# Working a nanobody across the face of a DUF3892 protein

The starting design is a nanobody whose CDR2 loop rests on a helix of a DUF3892 domain-containing protein, while CDR3 lies against the neighbouring strands.

Target: MSERKQISCINKNDRSSAYERIASVGGTHNGLRWKLSLSTAILAIENKTSSFYTSVGGHVRNVIVSTRNGVKYLKTEADHDTPDNLLSLPECP

Starting nanobody: EVQLVESGGGLVQAGGSLRLSCVASGITIRNRIMAWYRQPPGNERDWVATIFLNLKEYADSVKGRFTVSRDNAKNTLYLQMNSLEPEDTATYYCWDLLGSIWGQGTLVTVSS

Co-folded model of the target and the binder:
């Protein structure tokens, strides 16, 4: 059974494409901050080692891996095509 | 009880090498996201390296000098540190990143 963790923040790079703009995702677990590179988070989801969700405004949404033009990225299930819900999260410290 | 115990630190001359170990008990590290962090004196903890399955990632400041690895049979995480510089002086910690478990640390002092 994979561990389920809340993503509450991201770090953005300066890529122009929204599909490539997330560099890292992060959150807090048991009072301690964690952060993962995009590559590590994707691998963890695909290997079924971990699952992630967001909780914004009382709405819990699963984070999934999607592909656009051969490039993997993260989005919430509530996002149509672009990862707008994730991109709206605050920057990780 | 989950424990991470770092060892292998010590005093070393610049240009030297050390290998740090982190023995885990209470968890199996094979499929966990494991990391090394370091805390230089008077400073915050800095990320050093992460290992997950076959993926290894390093901070720019240590690329080419440090290598992270693990021995799943011994449930042990390693950090091989070569070409050490005084700026590498810090207490080094291993971390079960998503489990949020830190070890007690091992001190590395690099003298010129």
């Amino acid at each position: 059974m994979s561990e389920r963790k809340q993503i509450s923040c991201i770090n953005k790079n300066d890529r122009s494409s929204a599909y490539e703009r997330i560099a890292s995702v992060g959150g807090t677990h048991n009072g301690l901050r964690w952060k993962l590179s995009l590559s590590t988070a994707i691998l963890a989801i695909e290997n079924k080692t971990s699952s992630f969700y967001t909780s914004v405004g009382g709405h819990v949404r699963n984070v999934i891996v999607s592909t656009r033009n051969g490039v993997k990225y993260l989005k919430t299930e509530a996002d149509h095509d672009t990862p707008d819900n994730l991109l709206s999260l605050p920057e990780c410290p | 009880e989950v424990q991470l115990v770092e060892s292998g630190g010590g005093l070393v001359q610049a240009g030297g090498s050390l290998r740090l170990s982190c023995v885990a008990s209470g968890i199996t590290i094979r499929n966990r996201i494991m990391a090394w962090y370091r805390q230089p004196p008077g400073n915050e903890r800095d990320w050093v390296a992460t290992i997950f399955l076959n993926l290894k990632e390093y901070a720019d400041s240590v690329k080419g000098r440090f290598t992270v690895s693990r021995d799943n049979a011994k449930n042990t995480l390693y950090l091989q540190m070569n070409s050490l510089e005084p700026e590498d002086t810090a207490t080094y910690y291993c971390w079960d990143l998503l489990g949020s478990i830190w070890g007690q640390g091992t001190l590395v002092t690099v003298s010129s």

Residues are numbered sequentially along each chain, not by an antibody scheme. The nanobody's F52, L53 and L55 gather around the target's L43, and its E57 hydrogen bonds to the target's S37 and T40. In CDR3, L97 and L98 cover the target's W34 and L36.

All structures and binding effects here are computed, and none has been tested experimentally. Each variant changes the incumbent, the best nanobody so far, and is compared with it.

## 1. How is binding affected by F to T at position 52 and L to D at 97 and 98?

Very negatively, in the prediction. No reliable pose emerges. Removing a ring from the target's helix and putting two charges beside its W34 and L36 could both be costly.

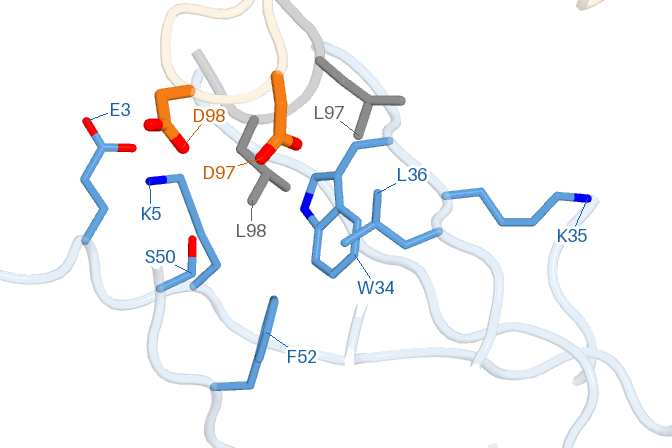
D97 and D98 overlaid on the earlier pose near target W34 and L36, with old side chains gray, new ones orange and target residues blue. Only one of the repeated predictions is pictured each time, with dashes for its possible hydrogen bonds; only those that persist from model to model count as bonds in the text.

## 2. Does L to N at position 55, with W to D at 95, bind more or less avidly?

Less avidly, by prediction. L55 nestled against the target's S39, T40 and L43, which N55 only grazes. D95 gives up tryptophan's contact with the target's R33 and forms no salt bridge instead.

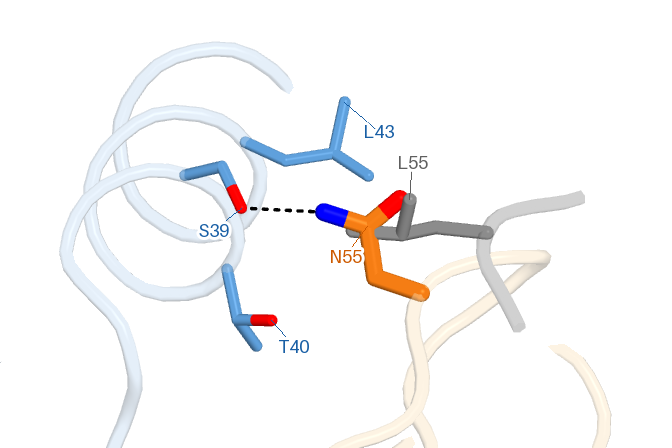
L to N at 55, beside target S39, T40 and L43.

## 3. Are R to H at position 32, F to W at 52 and L to H at 97 worth pursuing?

No, predicted binding is far worse, with no trustworthy pose. Mostly neutral histidine would poorly replace R32's salt bridge to the target's E3, and tryptophan may crowd the helix.

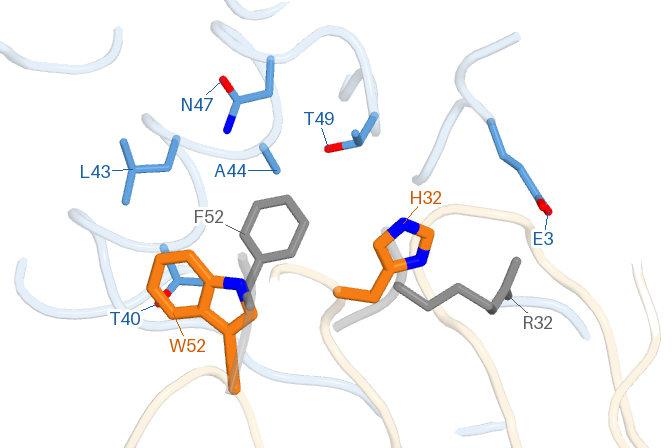
F to W at 52 and R to H at 32, near target L43 and E3.

## 4. Could I to L at position 33, F to L at 52 and L to I at 55 tighten the hold?

No, the modelled hold is looser. All three positions lose the target's T40, while 52 also loses its T49 and 55 its S39. Even among nonpolar side chains, shape seems to matter.

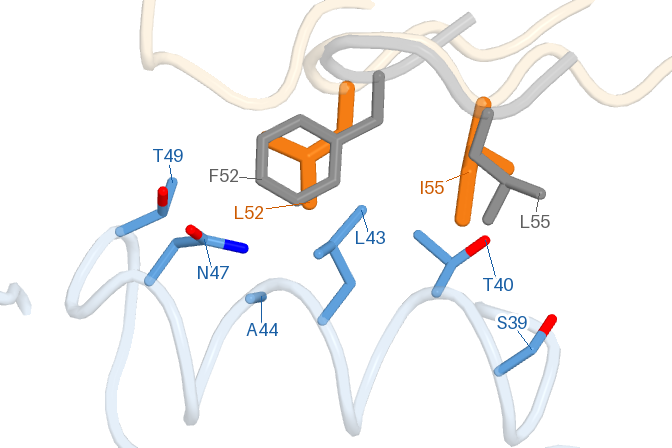
F to L at 52 and L to I at 55, around target T40 and L43.

## 5. What do I to M at position 33 and G to N at 99 do to binding?

They weaken it in the model. M33 keeps isoleucine's contacts with the target's L36 and T40, and N99 merely brushes its E3. The cost may be indirect, as the nanobody's F52 and L55 slip off the target's T40 and S39, respectively.

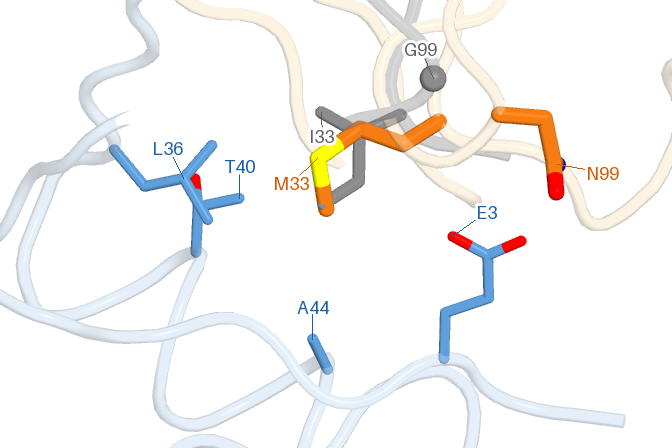
I to M at 33 and G to N at 99, with target E3, L36 and T40.

## 6. Is binding stronger or weaker with N to S at position 31, L to E at 97 and L to Y at 98?

Much weaker, the prediction says, and no pose is dependable. N31 hardly met the target, so suspicion falls on the charge and ring replacing the leucines over the target's W34 and L36.

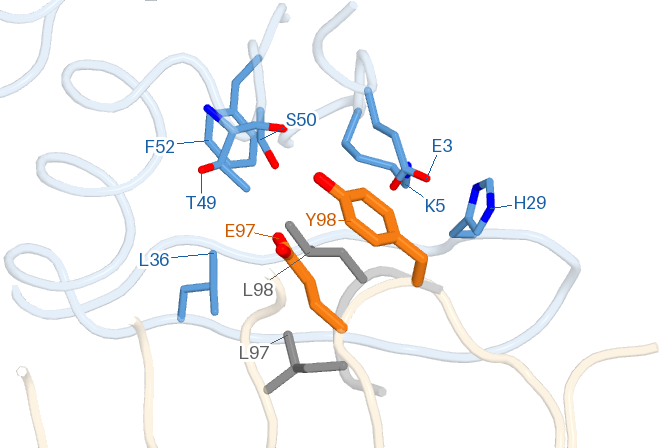
Y98 and E97 overlaid on the earlier pose, near target K5 and L36.

## 7. Is F to L at position 52, with L to F at 55, worth following up?

Not for binding, which is predicted to stay about level. Both positions keep the target's L43 but lose its T40, and the nanobody's L53 leaves that L43. The new ring may offset the lost one.

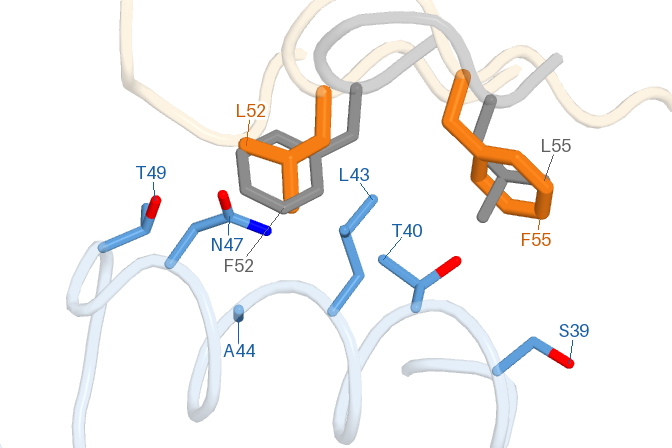
F to L at 52 and L to F at 55, around target L43.

## 8. Could L to G at position 53, L to Y at 55 and E to Q at 57 improve the grip?

No, the expected grip is far looser, with no convincing pose. Glycine has no side chain to cover the target's L43 and N47, and glutamine may be a weaker partner for its S37 and T40 hydroxyls.

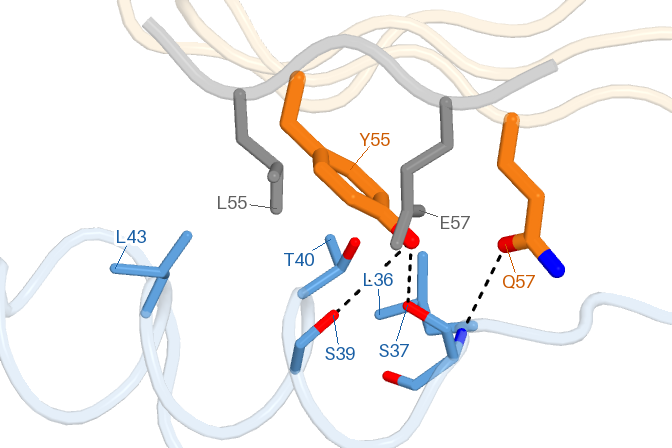
L to Y at 55 and E to Q at 57, near target S37, T40 and L43.

## 9. How does binding respond to F to W at position 52, L to Y at 53 and L to R at 97?

Very badly, by prediction. The placement is uncertain, but two larger rings may overfill the space by the target's L43, while arginine brings charge to its W34 and L36.

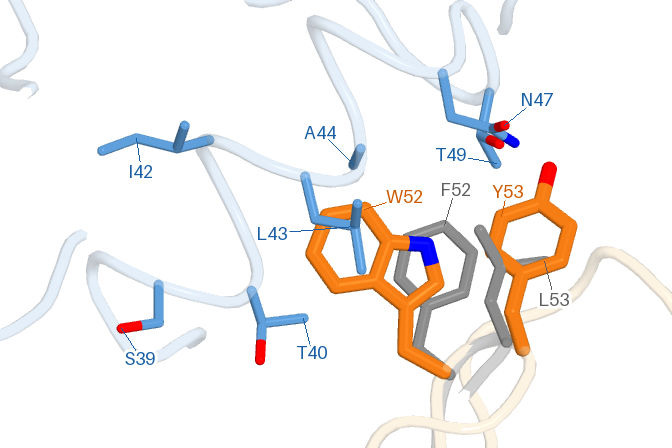
W52 and Y53 overlaid on the earlier pose, near target L43 and N47.

## 10. Does L to W at position 53, with W to D at 95, bind more or less tightly?

Less tightly, in the model. Despite its size, W53 loses the target's L43 and only skims its N47. D95 has no lasting contact, and the nanobody's L55 leaves the target's S39.

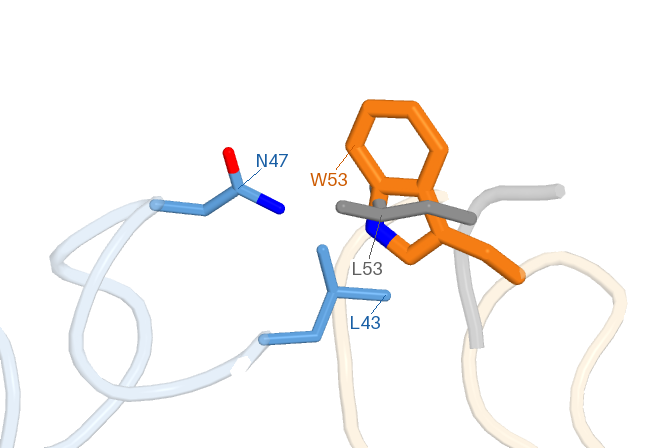
L to W at 53, beside target L43 and N47.

## 11. Are E to D at position 57 and S to Y at 100 worth keeping?

Yes, predicted binding improves, and this variant becomes the incumbent. D57 keeps the hydrogen bonds to the target's S37 and T40 with a shorter side chain. Y100 trades serine's bond to the target's H29 backbone for packing against its K5, H29 and W34, surfaces that suit a flat ring. The nanobody's E44 also gains a salt bridge to the target's R33.

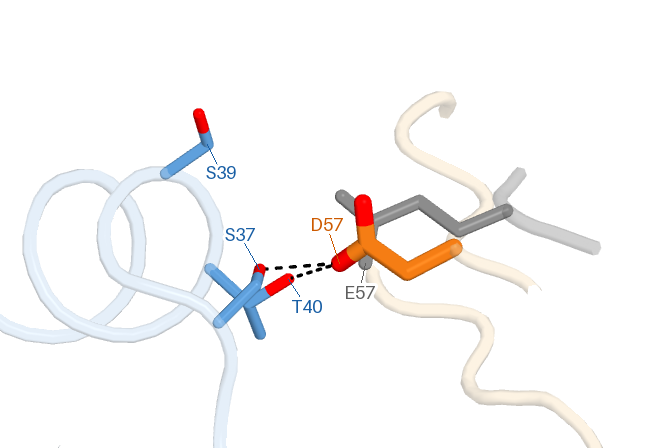
E to D at 57, with target S37, S39 and T40.

## 12. Could D to S at position 57 and Y to S at 100 give a firmer hold?

No, the computed hold loosens. S57 loses the bonds to the target's S37 and T40, probably for lack of reach. S100 only grazes the target's H29 and N30, where tyrosine packed broadly.

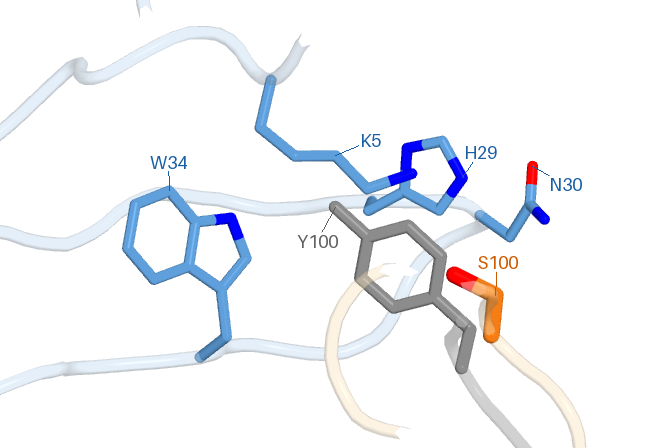
Y to S at 100, near target K5, H29 and W34.

## 13. How is binding affected by L to H at position 53 and D to V at 57?

Predicted binding falls sharply. H53 scarcely meets the target's L43 and N47. V57 rests against the target's S37, but its side chain cannot accept the hydrogen bonds that aspartate did.

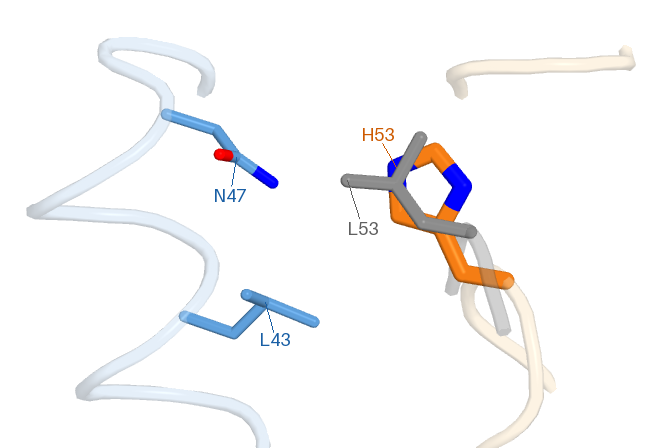
L to H at 53, beside target L43 and N47.

## 14. Do L to K at position 97 and Y to R at 100 make a more or less avid binder?

Far less avid, by prediction, with no credible pose. Packing on the target's W34 is put at risk, and two positive charges near its K5 may be repelled.

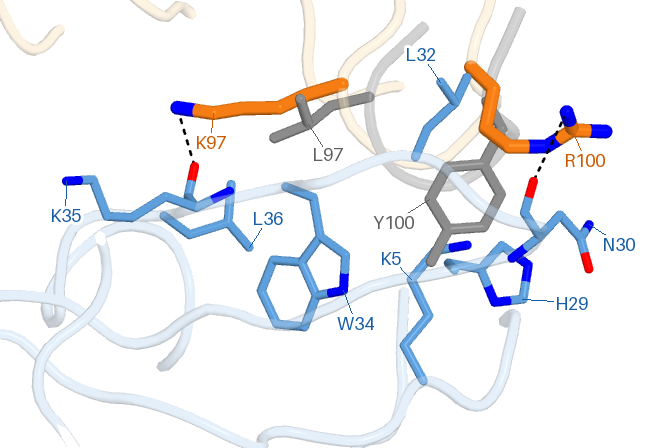
Y to R at 100 and L to K at 97, near target K5 and W34.

## 15. Are F to N at position 52, L to V at 55 and D to L at 57 worth pursuing?

No, expected binding is much worse, and no pose is reliable. The changes shrink the nonpolar cover over the target's L43 and remove the carboxylate serving its S37 and T40.

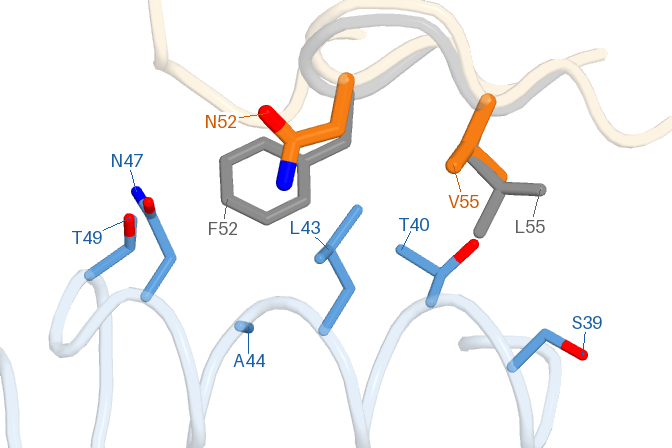
N52 and V55 overlaid on the earlier pose, near target T40 and L43.

## 16. Could L to F at position 53 and L to I at 97 tighten the hold?

No, the modelled hold stays similar, and the incumbent stands. F53 keeps the target's L43 and N47. I97 keeps its L36 but loses its W34, while the nanobody's I33 gains contact with the target's T40.

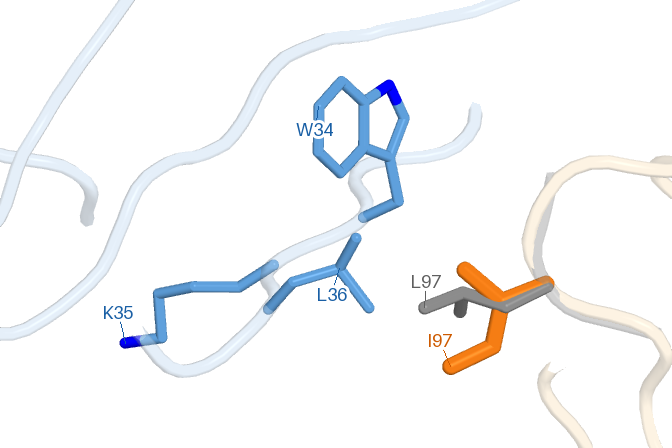
L to I at 97, beside target W34 and L36.

## 17. What do M to I at position 34, L to S at 97 and L to Q at 98 do to binding?

They greatly improve it in the prediction, making a new incumbent. S97 trades packing on the target's W34 and L36 for side-chain and backbone hydrogen bonds to its K5. Q98 leaves the target's K5, W34 and F52 to lie against its S2 and T49, pairing backbone to backbone with its E3.

Neutral polar residues seem to suit the target's N-terminal loop. The nanobody's Y37 also gains a bond to the target's K35 backbone, and its I33 shifts from the target's L36 toward T40 and T49. Position 34 makes no lasting contact before or after, but an indirect contribution is possible.

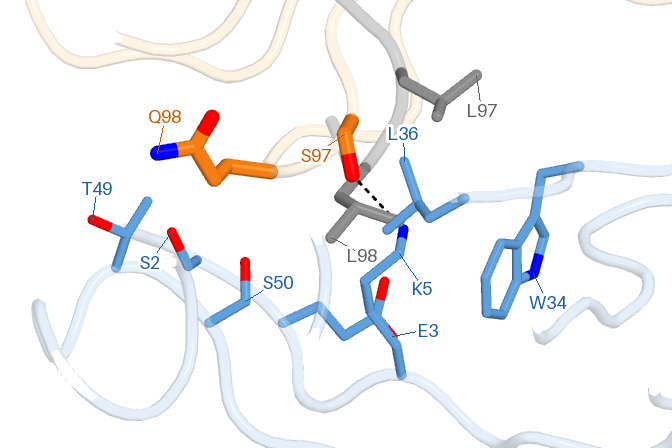
L to Q at 98 and L to S at 97, with target S2, E3, K5 and T49.

## What this target wants

Variant 17 is the best overall, with a confidently modelled interface and far better predicted binding than the start. It carries I34, D57, S97, Q98 and Y100.

Final nanobody: EVQLVESGGGLVQAGGSLRLSCVASGITIRNRIIAWYRQPPGNERDWVATIFLNLKDYADSVKGRFTVSRDNAKNTLYLQMNSLEPEDTATYYCWDSQGYIWGQGTLVTVSS

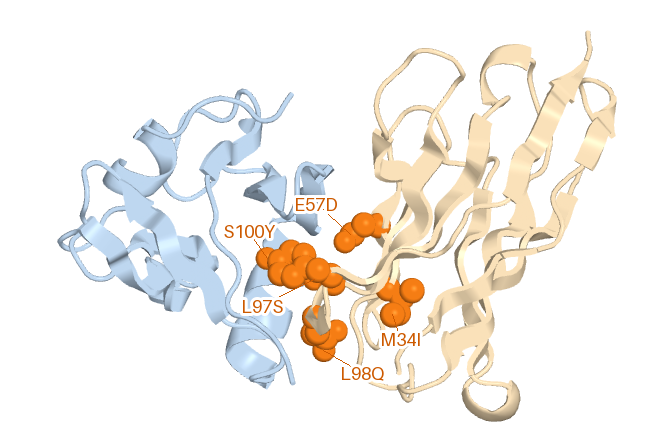
The final complex, with the target pale blue, the nanobody pale orange and changed side chains as orange spheres.

No change was tested alone, so these preferences are inferences. On the target's helix, the predictions favor nonpolar side chains around L43, supplied by the nanobody's F52, L53 and L55, with an acid at 57, preferably D, for the target's S37 and T40.

In CDR3 they favor W95 over the target's W34 and L36, Y100 against its K5, H29 and W34, and neutral, polar S97 and Q98 along its N-terminal loop. Framework residues Y37, E44, R45 and W102 add support along the target's strand from L32 to K35.

The predictions discourage charge at 97, aspartate at 95, tryptophan or small polar residues at 52, and giving up the acid at 57.